Researcher: The site on Out at first protein homolog, from jawed vertebrates, mixes exposed strand backbone, hydrophobic side chains and charges of both signs. How does a minibinder satisfy them together?

The target is: MDRPELSTGVGASEEAPPTPAGPHPSALPHQDVKIFRALILGELEKGQSQFQALCFVTRLHHNEIIPSEAMAKLRQKNPRAVRQAEEVRGLEHLHMDVAVNFSQGGLLSPHLRNVCAEAADAIYTRQEDVRFWLEQGVDSSVFEALPKASEQMWLPRCGQAGDRGKPCVCRYGLSLAWYPCTLKYCHSRDRPAPYKCGIRSCQKSYSFDFYVPQRQLCLWDEDP

The starting binder is: MRRRRRRWEYVDVADASEDDDDPIVISRELISPDGEVVRRGFATYREARRRRRAFLRRARRRLR

Predicted structure:
């Protein structure tokens, strides 16, 4: 059966709370991590490098993206399907006021160094997510301070900065027109429990604000 | 007419929260300034690496 049959949809997965085993602080340091990697081509005639790379590392919340095994099955059955989103999640603005140390990043996620290898000097996260991961036992050596968001509001946008050697606030925008965000569960008279019968697709946009020490690290964010 | 810089961009969003051998990547390409936008769905991490390398090859040919 290649496609789920839908009889009556249930909007989100509902699972009983796990039995408290109390996670040991050092047992699961890489949980709840999502990484955005952007590669942006430079313009050689303007003295820009071949490309610039950015990584934004944020907390992955429950029901934000379907589980990896479900994604793999969806990919296997419909590898090239283009779909419309069923749910619009809007625009999330993120102030990236913390840097991630590339060499220590494996303590946060085993995938971080591999994913962010091109962006070793440009890995950003935010204090809200850092606080969550520190509570989960992640070593604080992973994170390095940047100017706080309140201090960043006094800096010019990089697109408006006249002096290329001075700090500015860079903005990078991303729009996900379609992605599988939650599993659908259905009920059947023939089954004693709900079963997975499909996926819900979502649309979401992101705007990342982050500090750079000089404008040339933010060439895409130009004022018109 | 155009307000922003048009650049080739490749963006991946990866679930990096588990010890999966092959984490899932949601990827998107933007092809400027000819206005062609190529959107890709989701892929395995290994497929995303191949798409990234192909993107960089195409982009390098157009930097001239």
């Amino acid at each position: 059966m290649d496609r789920p049959e839908l009889s009556t949809g249930v909007g989100a997965s509902e699972e009983a709370p796990p039995t408290p085993a109390g996670p040991h602080p050092s047992a699961l340091p890489h949980q709840d991590v999502k990484i955005f990697r952007a590669l942006i081509l430079g313009e050689l005639e303007k003295g820009q490098s071949q490309f610039q790379a950015l990584c934004f590392v944020t907390r992955l919340h429950h029901n934000e993206i379907i589980p990896s095994e479900a994604m793999a099955k969806l990919r296997q059955k419909n590898p090239r399907a283009v779909r419309q989103a069923e749910e619009v999640r809007g625009l999330e603005h993120l102030h990236m006021d913390v840097a991630v140390n590339f060499s220590q990043g494996g303590l946060l996620s085993p995938h971080l160094r591999n994913v962010c290898a091109e962006a070793a000097d440009a890995i950003y996260t935010r204090q809200e997510d850092v606080r969550f991961w520190l509570e989960q036992g992640v070593d604080s050596s992973v994170f390095e301070a940047l100017p706080k968001a309140s201090e960043q509001m006094w800096l010019p946008r990089c697109g408006q900065a006249g002096d290329r050697g001075k700090p500015c606030v860079c903005r990078y925008g991303l729009s996900l027109a379609w992605y599988p965000c939650t599993l659908k569960y259905c009920h059947s008279r023939d089954r004693p429990a709900p079963y997975k019968c499909g996926i819900r697709s979502c649309q979401k946009s992101y705007s990342f604000d982050f500090y750079v020490p000089q404008r040339q690290l933010c060439l895409w964010d130009e004022d018109p | 007419m155009r307000r922003r810089r048009r650049r080739w961009e490749y963006v991946d969003v990866a679930d990096a929260s588990e010890d999966d051998d092959d984490p899932i990547v949601i990827s998107r390409e933007l092809i400027s300034p000819d206005g062609e936008v190529v959107r890709r769905g989701f892929a395995t991490y290994r497929e995303a690496r191949r798409r990234r390398r192909a993107f960089l090859r195409r982009a390098r040919r157009r930097l001239r």

Modeller: Every structure and binding outcome here is predicted, not measured. The binder's first strand and the residue before it pair with the target backbone between V33 and L41, while its second strand, loops and helix cover neighbouring surfaces. Each variant is compared with the baseline, the best design so far.

Researcher: Does the binder bind better with R2A, R6K and E18P?

Modeller: Yes, it is predicted to, and this becomes the baseline. All three lie in loops. Position 2 makes no lasting contact, and position 6 still grazes target E43. P18 trades a backbone hydrogen bond to target H111 for packing against H30, Q31, D32 and P110, while binder S17 gains bonds to target D32 and H111. Proline may usefully stiffen the loop, though its effect isn't isolated.

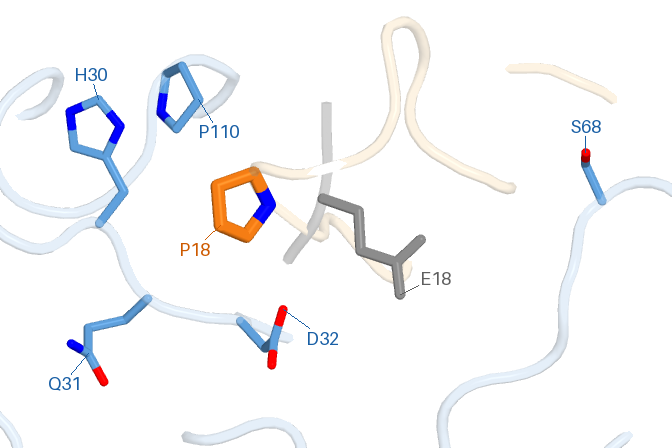
E18P near target H30, Q31, D32 and P110, with the old side chain gray, the new one orange and target residues blue. These views use one predicted model apiece and draw its polar contacts as dashes; the description keeps to bonds found in a majority of the models.

Researcher: Is R52A with A59T an upgrade or a downgrade?

Modeller: A predicted upgrade, and both helix mutations carry forward. Binder R52 forms a salt bridge with target E118 but sits against the target's positive R37. Alanine gives up the bridge and only brushes R37 and L39, so relief of repulsion may outweigh the loss. Position 59 meets target L41 either way.

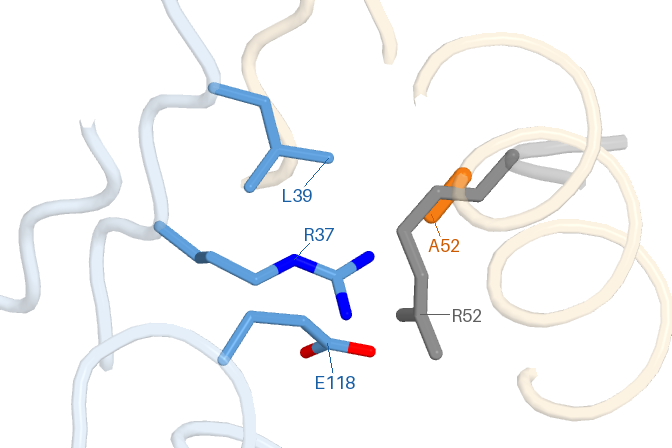
R52A beside target R37, L39 and E118.

Researcher: Does A14W with D21Y enhance binding?

Modeller: No, it greatly reduces predicted binding. On the first strand, W14 keeps its backbone bond to target I35 and reaches V115, but the pose shifts. Loop residue 21 goes from grazing target H111 to resting on the binder's own P18. Tryptophan's bulk is the likelier problem.

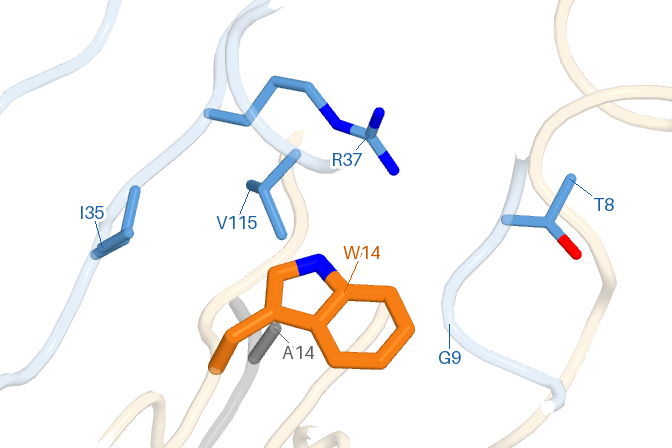
A14W with target I35, R37 and V115.

Researcher: Is binding better with I26V and R40F?

Modeller: No, it is modelled as worse. The shorter V26, on the second strand, keeps target P180 but loses Y179. On the third strand, F40 gives up most of arginine's glancing contacts, including target V82, A177 and W178. Either loss could matter.

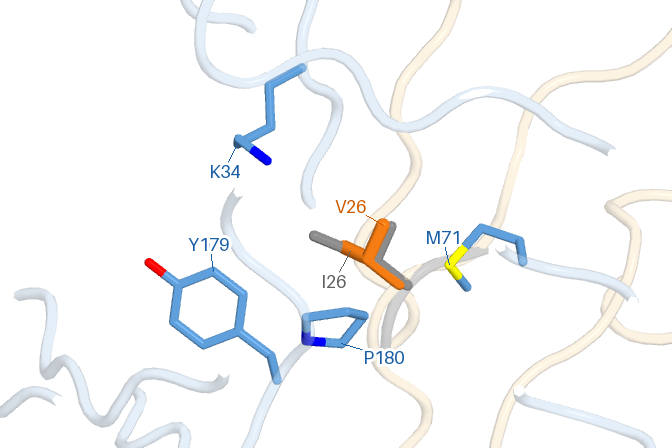
I26V near target Y179 and P180.

Researcher: Are R7Q, V13M and T59H together an upgrade or a downgrade?

Modeller: A large predicted downgrade. Binder loop residue R7 lies against target I40 and L219 and hydrogen-bonds to Q48; glutamine meets L41 and G42 instead. M13 keeps target F36 and L176 but loses K34, while H59 stays on target L41. Losing arginine's reach may contribute.

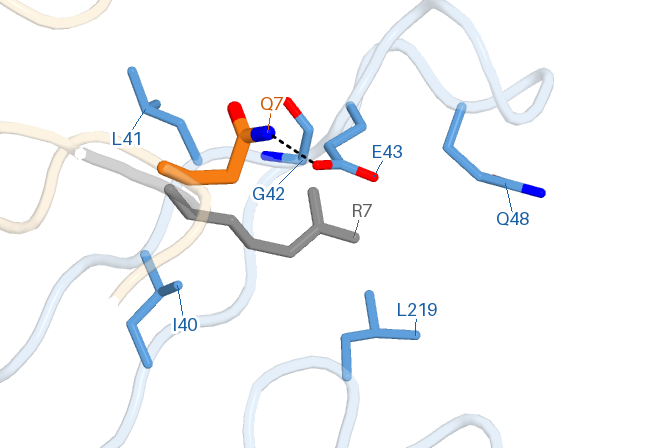
R7Q among target I40, L41, G42, Q48 and L219.

Researcher: Does R40V with R58M enhance binding?

Modeller: No, computed binding falls. V40 loses arginine's light contacts around target V82 and W178, while helix position 58 stays out of the interface. Both variants replacing R40 fare worse, suggesting it matters more than those faint contacts imply.

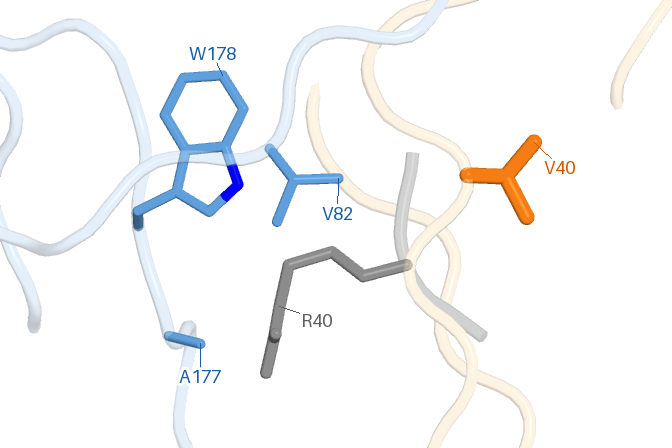
R40V with target V82, A177 and W178.

Researcher: Does it bind better with R7P and I31A?

Modeller: No, far worse in the prediction. P7 retains target I40 but loses L219 and the Q48 hydrogen bond. Second-strand position 31 has no stable target contact either way. This again points toward R7, although I31A might weaken the binder's own fold.

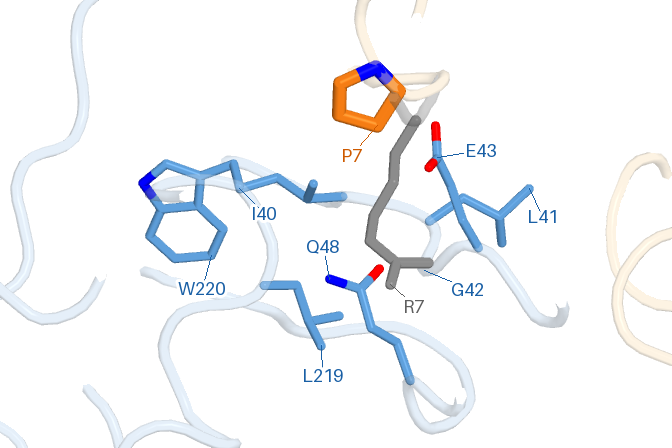
R7P near target I40, Q48 and L219.

Researcher: Is R4N with A43G an upgrade or a downgrade?

Modeller: A computed upgrade, and the new baseline. N4 drops arginine's fleeting contacts with target D221, E222 and D223, while position 43 still skims target R75. Elsewhere, binder S27 gains target L176, and binder T59 gains target Q50. The contacts of the two mutated loop residues don't explain the improvement.

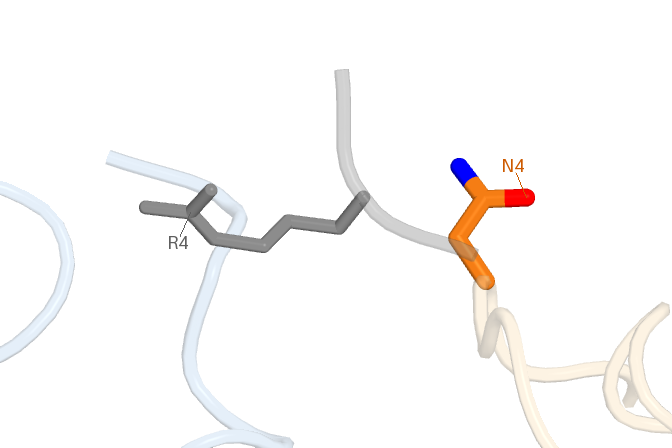
R4N, with the old binder laid onto the new pose and no target residue close enough to draw.

Researcher: Does R5E with F42I enhance binding?

Modeller: No, predicted binding is essentially unaltered, so the baseline stays. E5 loses only marginal contacts with target Y172 and G173. In its loop, I42 loses target W178 but holds M71, L74 and R75, so a sizeable aliphatic side chain seems sufficient.

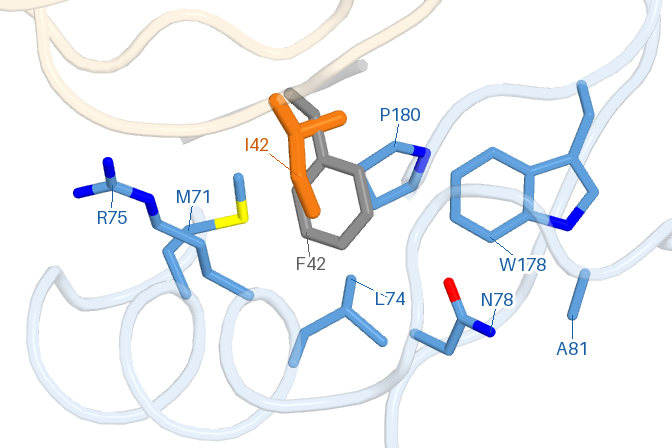
F42I against target M71, L74, R75 and W178.

Researcher: Is binding better with E9I and A48E?

Modeller: No, it is expected to be far worse. First-strand E9 lies against target I40 and Y172 and hydrogen-bonds to the latter; isoleucine cannot make that bond and keeps only I40. Helix position 48 loses a slight touch on target R37. The missing bond is a plausible cause.

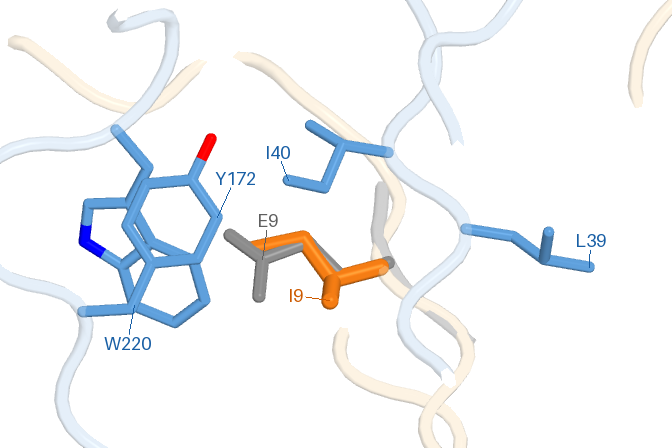
E9I beside target I40 and Y172.

Researcher: Is the Y10E, V11P and L56V variant an upgrade or a downgrade?

Modeller: A large predicted downgrade, with no reliable pose from which to read new contacts. In the baseline, binder Y10 pairs with the backbone of target L39, binder V11 meets target A38, Y172 and L174, and binder L56 covers target L39, F51 and E118. Proline could distort the pairing strand, while the other mutations remove hydrophobic surface.

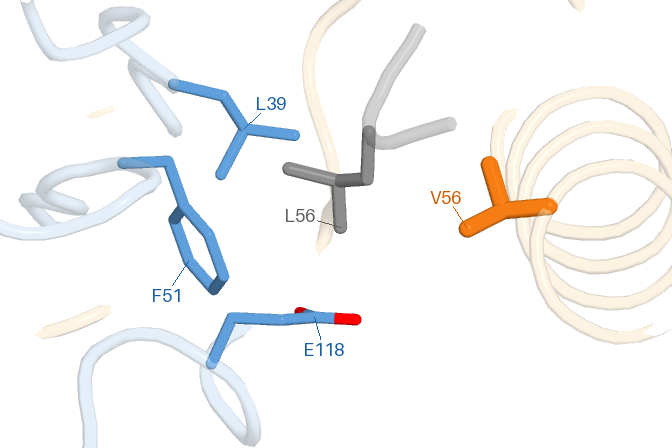
L56V, laid onto the earlier design's pose, with target L39, F51 and E118.

Researcher: Do D15A, D21Y and R60A enhance binding?

Modeller: No, modelled binding is about the same. First-strand A15 loses the salt bridge to target K34 but keeps L60. Y21 still grazes target H111, and A60 gives up a faint contact with target Q50. The bridge looks dispensable, and tolerance of D21Y here casts more suspicion on A14W earlier.

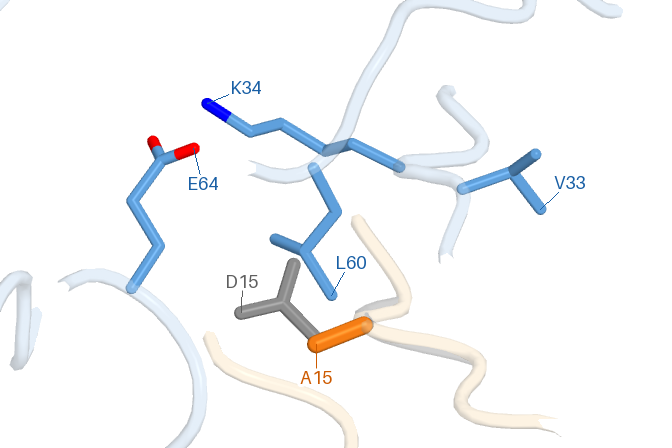
D15A near target K34 and L60.

Researcher: Does it bind better with D15L and I26T?

Modeller: No, about the same by prediction. L15 replaces the salt bridge with packing against target K34 and retains L60. T26 keeps target P180 and loses Y179, as valine does. Unless leucine compensates, that implicates R40F in the earlier I26V variant.

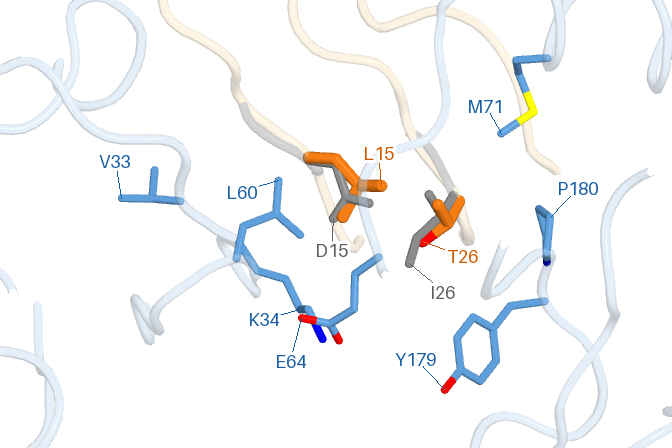
D15L and I26T with target K34, L60, Y179 and P180.

Researcher: Is M1K with E29S an upgrade or a downgrade?

Modeller: Neither; a predicted sideways move. Position 1 makes no lasting contact either way, and second-strand S29 sheds only weak contacts with target L174 through A177, which apparently add little.

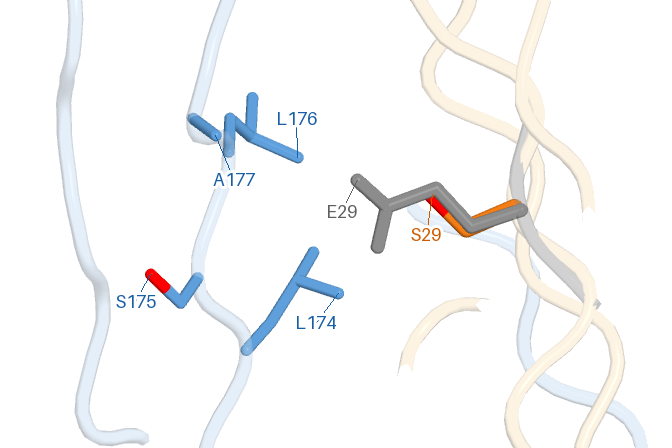
E29S beside target L174, S175, L176 and A177.

Researcher: Do D12E, D15Y and F42V enhance binding?

Modeller: No, they reduce predicted binding. E12 preserves the backbone bond and salt bridge with target R37. Y15 loses its bridge but rests on target K34 and L60, like the tolerated leucine. V42, however, loses target M71, L74, R75 and W178, suggesting valine is too short where isoleucine suffices.

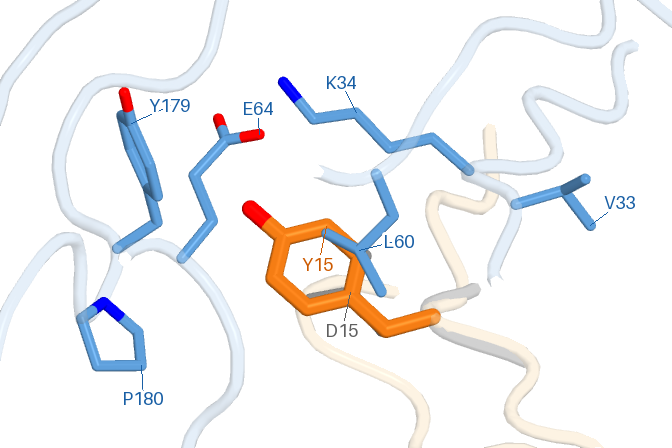
D15Y near target K34 and L60.

Researcher: Which design is best overall?

Modeller: The one carrying R2A, R4N, R6K, E18P, A43G, R52A and A59T. It is predicted to bind far better than the start, with a confidently modelled interface.

Its sequence is: MARNRKRWEYVDVADASPDDDDPIVISRELISPDGEVVRRGFGTYREARRRARAFLRRTRRRLR

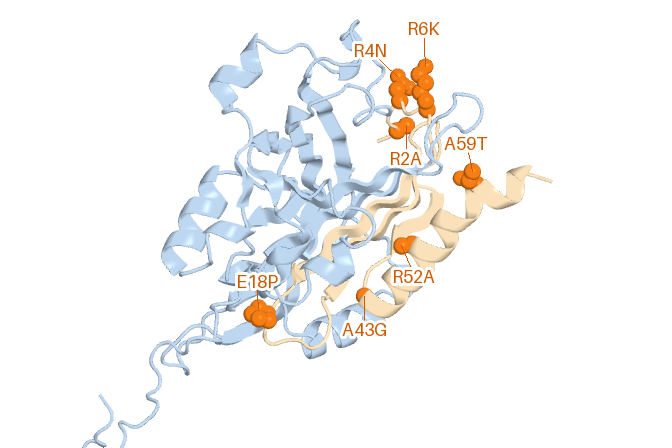
The whole final complex, with the target pale blue, the binder pale orange and side chains that differ from the start as orange spheres.

Researcher: What does this target want from a binder?

Modeller: The predictions favor backbone pairing from binder W8 to A16 along target V33 to L41. Since the mutations come in groups, individual preferences are inferences: arginine at 7, a hydrogen-bonding glutamate at 9, hydrophobic side chains at 10, 11 and 13, an acid at 12 facing target R37, and a small residue at 14.

Around that strand, they favor proline at 18, arginine at 40, phenylalanine or isoleucine at 42, and leucine at 56. Binder position 15 accepts varied chemistry. They disfavor proline within the pairing strand, bulk at 14, a short side chain at 42, and positive charge at 52 beside target R37.